Much of this site on a DUF1993 family protein from Petrachloros mirabilis consists of aliphatic and aromatic side chains spread over several helices, with charged and polar groups among them. A binder must cover the nonpolar surface without stranding those groups away from water or a partner.

Target sequence: MGGGGGHRQGFGAQIAFTCNQPRNFALWCLGQSANNLNPDVSSLTEARSHISSTKELLAGVNVVDAKLSEIYRLELGQELYIELPGLSYVNDFLIPNFYFHMTTAYNILRMEGASIGKRDFMMHLVSFLKHQGDE

Starting minibinder, 76 residues: NEDEENKEVEKTVKKVEKMSLDEAEKEAEKKRKKAKTKWAKFLYQFLLIIIRQKKKGNPMGSGFILLLLFIAALSS

Backbone model:
């Protein structure tokens, strides 16, 4: 099998991984178990469908401050898990993984030579890196 | 329409970053109440959570606000 980040698991898989981050938080807010999207995404239409379904899920969730004080249980395997406050889950797991997969997806598009018609997207990402990199 | 609301969310996020936390909360709540789509209401609710946690001394990082802007832009 070619590498996990190769041609088959490239851009589409990263979109699914990106969407999983807010999705699993939303499911937790609804009292449901985490449920990852299918990473075998072979078309832009399929990728857009994952984004659209993620938006629909998020729009139906009423997130309240009290939830961030509750304990999130992050399953690592059948016998292993970690528990952390919802705020820590967001800050230390959700945000880093969302950003990682989002930028990975963007870098794949750039390497494929795709025309990025959204210069605003590029400028927002660059501005974010400069802001976070205030050193 | 959706594109206009996404742009309005963008403007609001940038505006509230320059405000005191009390002013930011009032502005975000006002925008949430006026939002027409469920998506925009969600984005404003998430912004409110960020502001309220920051008021409690629990910052969620400025990167999350920028990711909120990215999500809004990507929806276009």
């Amino acid at each position: 099998m070619g590498g996990g980040g190769g041609h088959r698991q490239g851009f589409g898989a990263q979109i699914a991984f990106t969407c999983n981050q807010p999705r699993n938080f939303a499911l937790w807010c609804l009292g449901q178990s985490a449920n990852n999207l299918n990473p075998d995404v072979s078309s832009l239409t399929e990728a857009r469908s994952h984004i659209s379904s993620t938006k629909e899920l998020l729009a139906g969730v009423n997130v309240v401050d009290a939830k961030l004080s509750e304990i999130y249980r992050l399953e690592l395997g059948q016998e292993l898990y970690i528990e952390l406050p919802g705020l820590s889950y967001v800050n230390d797991f959700l945000i880093p993984n969302f950003y990682f997969h989002m930028t990975t997806a963007y870098n794949i598009l750039r390497m494929e030579g795709a025309s990025i018609g959204k210069r605003d997207f590029m400028m927002h990402l660059v501005s974010f890196l400069k802001h976070q990199g205030d050193e | 329409n959706e594109d206009e609301e996404n742009k309005e969310v963008e403007k609001t996020v940038k505006k509230v970053e320059k405000m005191s936390l009390d002013e930011a909360e009032k502005e975000a709540e006002k925008k949430r109440k006026k939002a027409k789509t469920k998506w925009a209401k969600f984005l404003y609710q998430f912004l409110l959570i960020i502001i309220r946690q920051k008021k409690k001394g629990n910052p969620m990082g400025s990167g999350f606000i920028l990711l909120l802007l990215f999500i809004a832009a990507l929806s276009s």

All structures and outcomes here are computed predictions, and nothing has been measured.

## Trial 1: Helices 3 and 4

K38Y, I71L and L74T replace binder residues that only graze target A59, F98 and I51, respectively. The variant is inferior to the start by the score and is dropped. It cannot be placed reliably on the target, so the contacts offer no explanation.

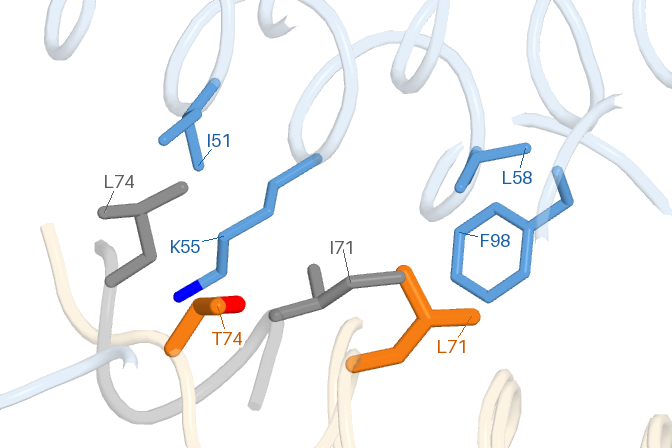
L74T and I71L near target I51, K55, L58 and F98, with old side chains gray, new ones orange and target residues blue. Each close-up shows one of several predicted models, with close polar atoms joined by dashes; the description keeps to bonds found in a majority of the models.

## Trial 2: Helix 1 and the loop

E2Y replaces a glutamate paired with target K55, while N58F and M60I alter two loop residues resting on target L87. The set is computed to be strongly unfavorable, with no dependable pose. Losing the salt bridge or crowding the loop could be responsible.

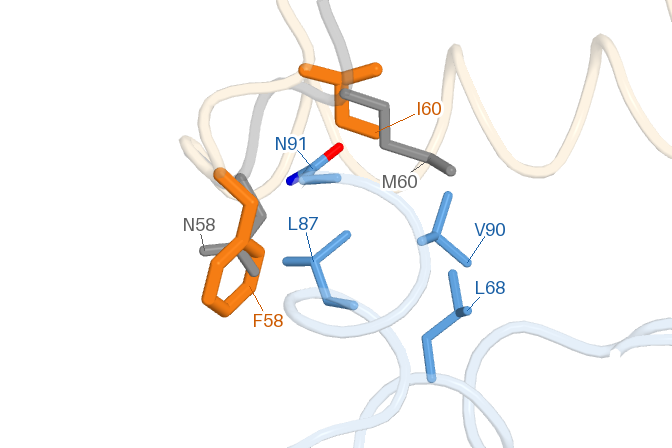
M60I and N58F, overlaid on the earlier pose, near target L68, L87, V90 and N91.

## Trial 3: The entrance to helix 4

M60Y changes the methionine against target L87, and G63D changes a glycine that brushes target Q132. By the score this is far inferior, so the start stands. The placement is uncertain, but a rigid ring or a partly buried carboxylate may be hard to accommodate.

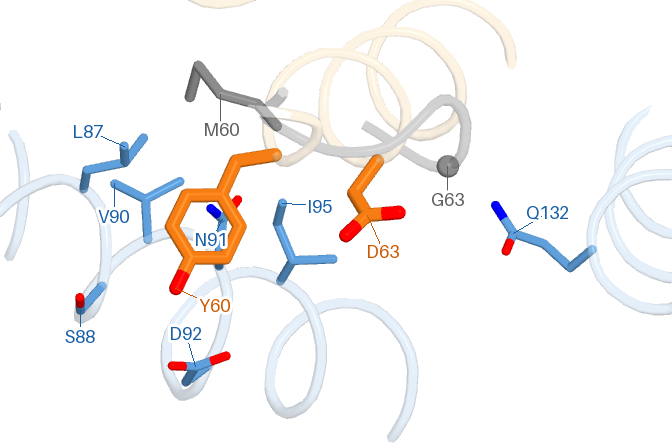
M60Y and G63D, overlaid on the earlier pose, near target L87, N91, D92 and Q132.

## Trial 4: Position 49

I49T puts a smaller, polar side chain where isoleucine meets target V63, V64 and D65. It is far superior by the score and becomes the best design so far. T49 contacts target V63 and L68, while binder F42, F64 and L68 gain target V61, P22 and F98, respectively. The benefit may come from this wider settling more than from threonine itself.

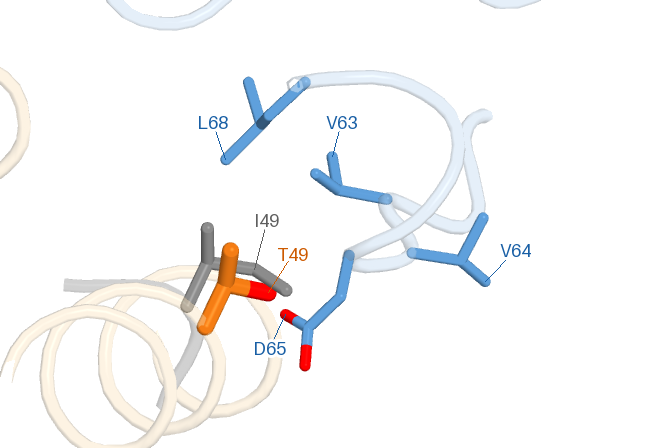
I49T beside target V63, V64, D65 and L68.

## Trial 5: Two charges on helix 1

E10A and K14E change binder residues with no persistent target contact. Together they are computed to be strongly unfavorable and are discarded. Neither new residue engages, but the binder shifts, separating its F42 from target V61 and its T49 from target L68. That lost packing may account for the drop.

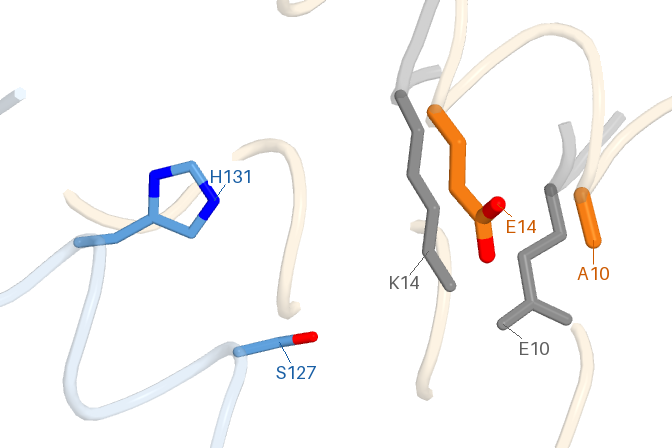
K14E and E10A with target S127 and H131.

## Trial 6: Position 14

K14E is now made alone, again at a position without a steady partner. The score is essentially unchanged, and the mutation is not kept. E14 stays free, binder Q53 gains a hydrogen bond to target D65, and binder T49 loses target L68. The previous penalty therefore seems to come from E10A or from the pairing.

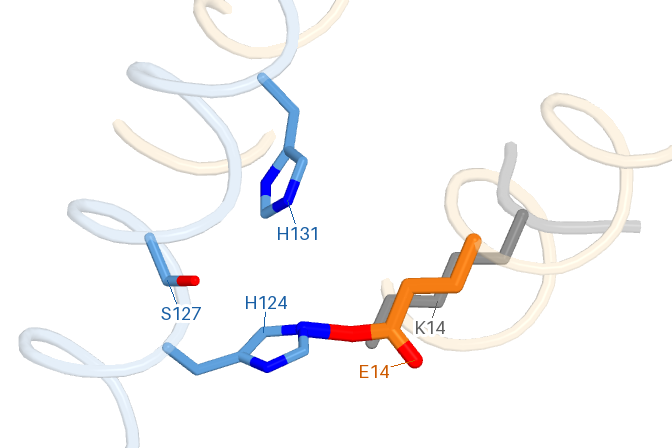
K14E with target H124, S127 and H131.

## Trial 7: Helices 1 and 3

V13S alters a residue with no regular contact, W39E replaces the indole lying on target K55 and L58, and Q45S shortens a side chain hydrogen-bonded to the backbone of target V63. The result is far inferior by the score and has no reliable pose. Plausibly, glutamate cannot replace the ring's packing, or serine cannot reach the backbone.

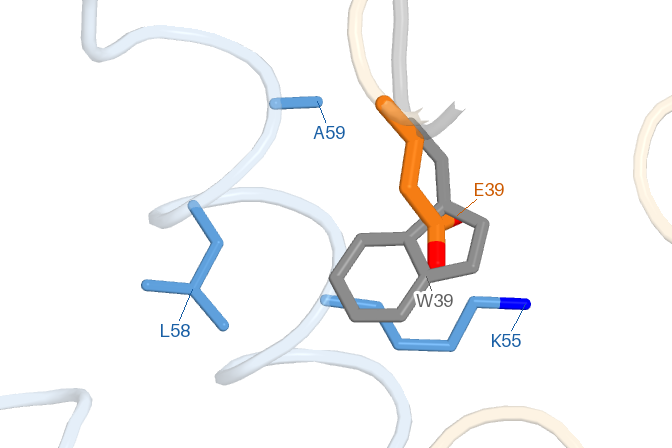
W39E beside target K55, L58 and A59.

## Trial 8: The loop and helix 4

M60L changes the residue against target L68 and L87, and I71T the one against target T18 and F98. The pair is computed to be favorable and is carried forward with I49T. L60 now covers target L87 and V90, T71 meets target I51 and M102, and binder F70 gains target L125. Helix 4 may be better seated, though neither mutation can be credited alone.

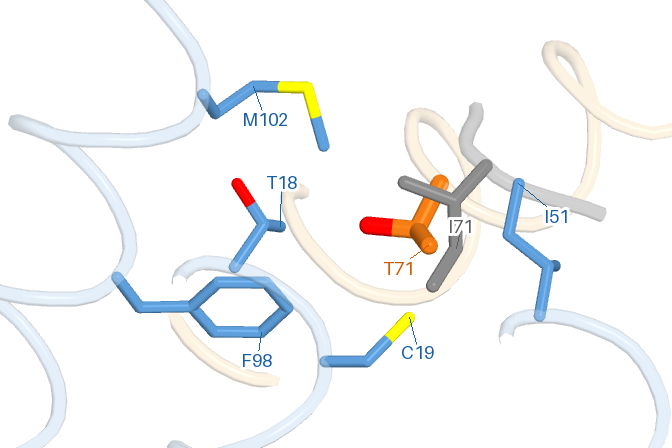
I71T among target T18, I51, F98 and M102.

## Trial 9: Three helices

E10A and S62L change residues lacking steady partners, while T49I reverts a threonine that now only skims target V63, D65 and L68. This combination is superior by the score and becomes the best design so far.

A10 meets target F121, L62 meets target Q132, and I49 fits against target V63, V64, D65 and L68. Binder V13 and E17 reach target F128, and E17 hydrogen-bonds to target Q132, although binder F46 loses target V63 and binder K56 loses its salt bridge to target D65. Recruiting helix 1 probably helps. Given trials 4 and 5, the preferences at positions 49 and 10 appear to depend on context.

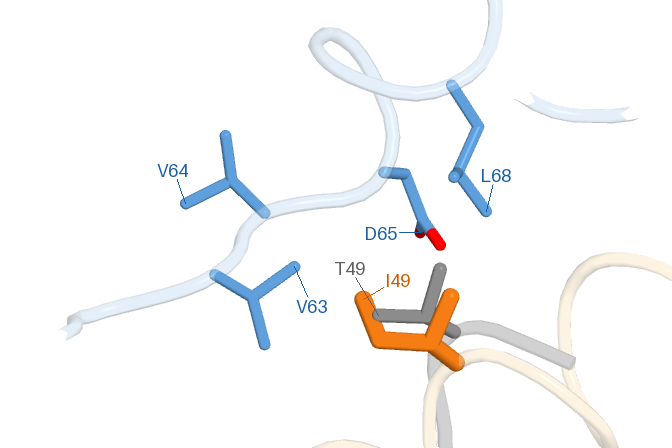
T49I beside target V63, V64, D65 and L68.

## Trial 10: Neighbors on helix 3

Q53T shortens a residue resting on target L68, and K54Q neutralizes one at the fringe of target E135. The change is computed to be highly unfavorable, leaving no trustworthy pose. Threonine's shorter reach and poorer helix propensity could matter, as could the lost charge.

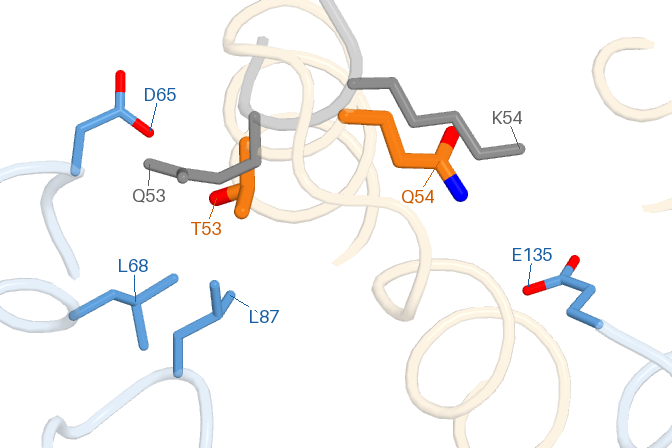
Q53T and K54Q, overlaid on the earlier pose, near target D65, L68, L87 and E135.

## Trial 11: An isomer at position 49

I49L moves the branch point of the side chain touching target V63, V64, D65 and L68. The two designs are about level by the score, and isoleucine stays. L49 keeps all those partners except V64. Binder K56 regains its salt bridge to target D65 while binder Q45 loses its bond to target V63, perhaps an even trade.

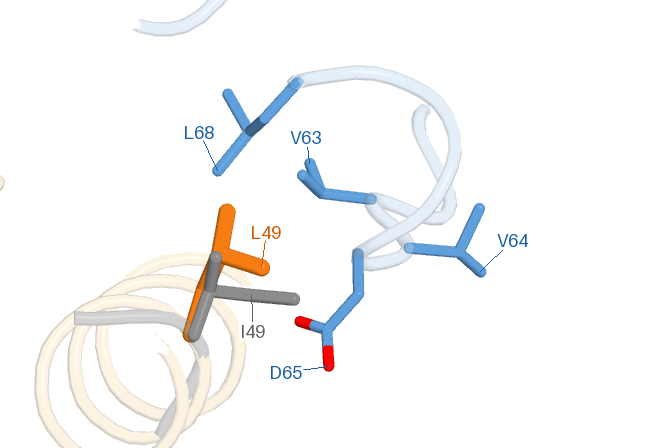
I49L beside target V63, V64, D65 and L68.

## Trial 12: Position 68

L68F enlarges the binder leucine lodged among target P22, L58 and F98. This single mutation is far inferior by the score. The ring keeps P22 and L58 but loses F98, and despite some gains elsewhere, binder E17 lets go of target F128 and Q132. Phenylalanine is probably too bulky here and unsettles the wider interface.

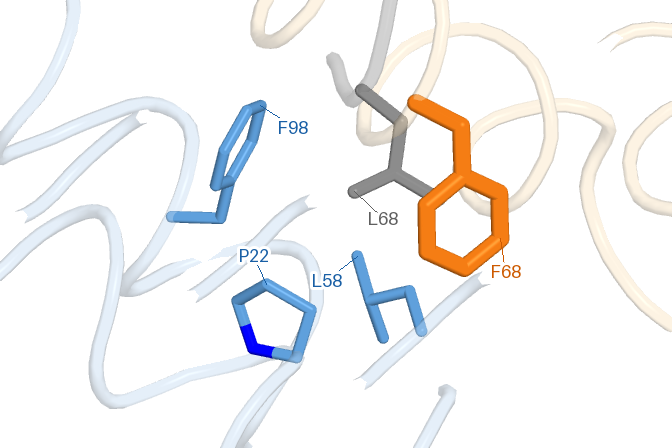
L68F among target P22, L58 and F98.

## Trial 13: Positions 46 and 72

F46H puts a more polar ring in place of the one against target F25, and A72V enlarges a residue lightly touching target K55. The pair is computed to be strongly unfavorable. With no reliable pose, poorer aromatic packing and crowding by valine both remain possible causes.

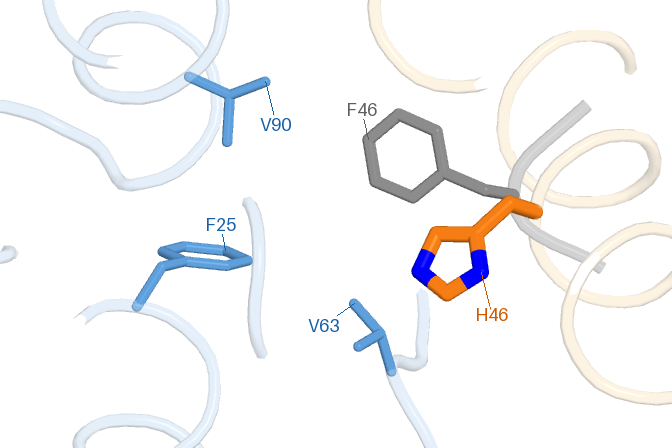
F46H near target F25, V63 and V90.

## Trial 14: Positions 2, 46 and 60

E2R reverses the charge paired with target K55, F46A removes the ring on target F25, and L60Q puts an amide where leucine covers target L87 and V90. By the score the variant is far inferior, and its placement is uncertain. Charge repulsion and lost nonpolar contact could each contribute.

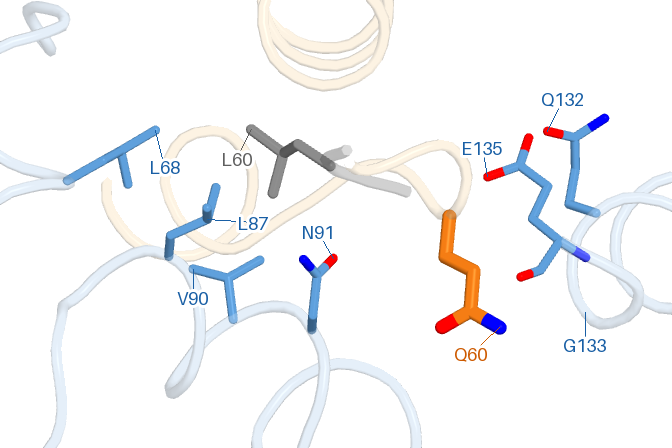
L60Q, overlaid on the earlier pose, near target L68, L87, V90 and N91.

## Trial 15: Positions 60, 68 and 73

L60M alters the contact with target L87 and V90, L68Q that with target P22, L58 and F98, and A73K that with target K118, F121 and M122. These are computed to be highly unfavorable, and no clear pose emerges. Burying an amide and forcing a lysine toward target K118 are likelier culprits than methionine, which earlier designs accommodate.

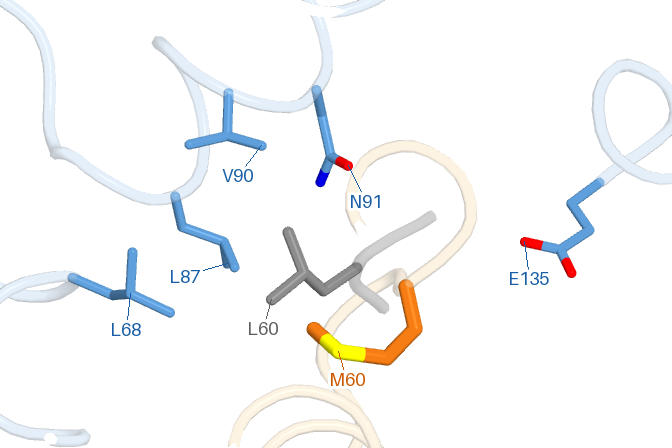
L60M, overlaid on the earlier pose, near target L68, L87, V90 and N91.

## Trial 16: Position 66

L66R puts a charge where leucine lies on target F128 and L129. It is computed to be roughly neutral and is not adopted. R66 finds no lasting partner, and binder V13 and E17 lose their contacts with target F128 and Q132. Arginine may escape into solvent, and this edge seems forgiving, so the E17 losses alone probably do not explain trial 12.

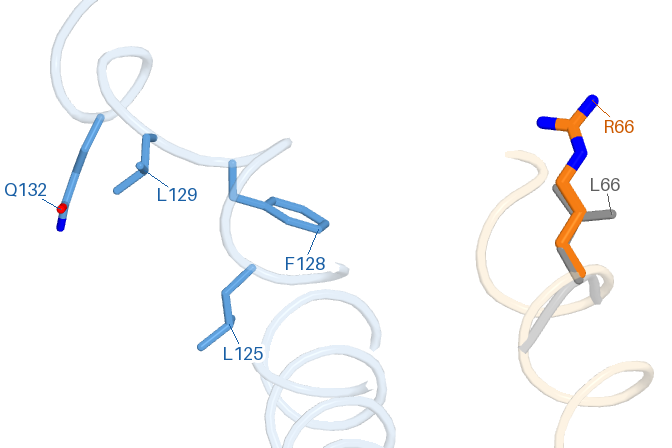
L66R near target L125, F128, L129 and Q132.

## Trial 17: Helices 1 and 4

E2M removes the charge paired with target K55, F64Y adds a hydroxyl to a ring enclosed by target P22, F25, L94, I95 and F98, and L69Y enlarges the residue on target L125. The design is far inferior by the score and cannot be placed with confidence. A buried, unpaired hydroxyl is one plausible cause, but no mutation is isolated.

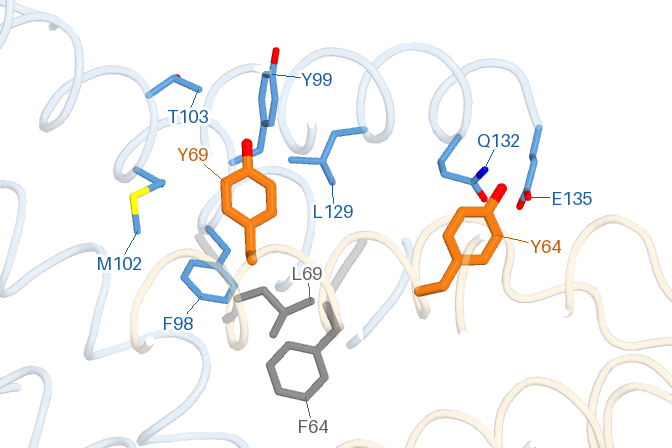
F64Y and L69Y, overlaid on the earlier pose, near target F98, Y99, M102 and L129.

## Trial 18: Positions 42, 70 and 74

F42N replaces the ring on target L58 and V61. F70W enlarges the one among target M102, Y106, M122, L125 and V126, and L74A trims a leucine on target M102 and M122. The combination is computed to be strongly unfavorable.

N42 hydrogen-bonds to the backbone of target A59, W70 lies against target T18, I51, F98 and M102, and A74 meets target I51. These new contacts apparently cannot make up for the original hydrophobic fit.

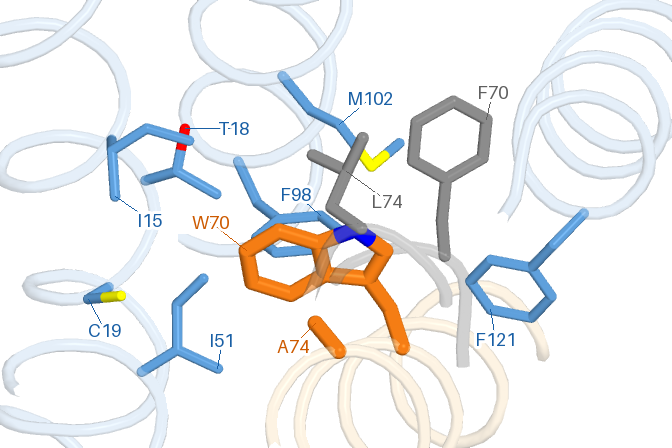
F70W and L74A among target T18, I51, F98, M102 and F121.

## The resulting design

The overall best comes from trial 9 and is far superior to the start by the score, with a confidently predicted interface. It carries E10A, M60L, S62L and I71T, with position 49 back at isoleucine.

Final sequence: NEDEENKEVAKTVKKVEKMSLDEAEKEAEKKRKKAKTKWAKFLYQFLLIIIRQKKKGNPLGLGFILLLLFTAALSS

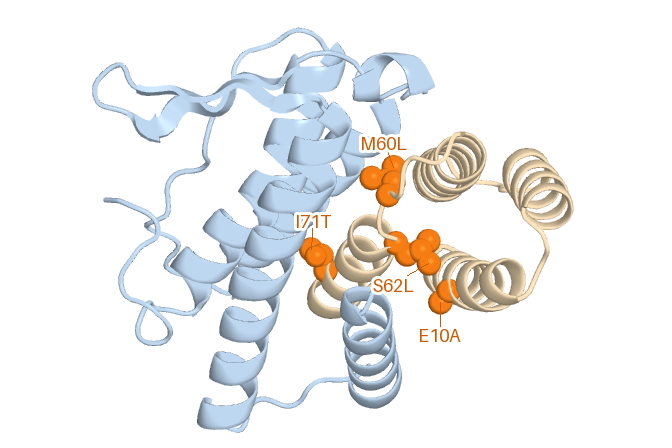
The whole final complex, with the target pale blue, the binder pale orange and side chains that differ from the start as orange spheres.

The predictions favor a closely fitted, nonpolar helix 4. Binder F64 and L68 sit against target P22 and F98, binder L67 against target F98 and Y99, and binder F70 and L74 against target M102 and M122, with smaller residues at 71 and 73. Helix 3 adds aromatic rings at 39, 42 and 46 and a medium-sized branched residue at 49, while leucine at 60 covers target L87 and V90. Polar contacts border this core, joining binder E2 to target K55 and the binder's loop backbone to target N91.

Binder positions 14, 49 and 66 tolerate the single substitutions tried. The clearest thing to avoid is a bulky ring at binder position 68. Less directly, because those mutations come in groups, the predictions also disfavor stripping away the aromatic rings, removing the acid at position 2, or placing polar groups at 64, 68 and 73.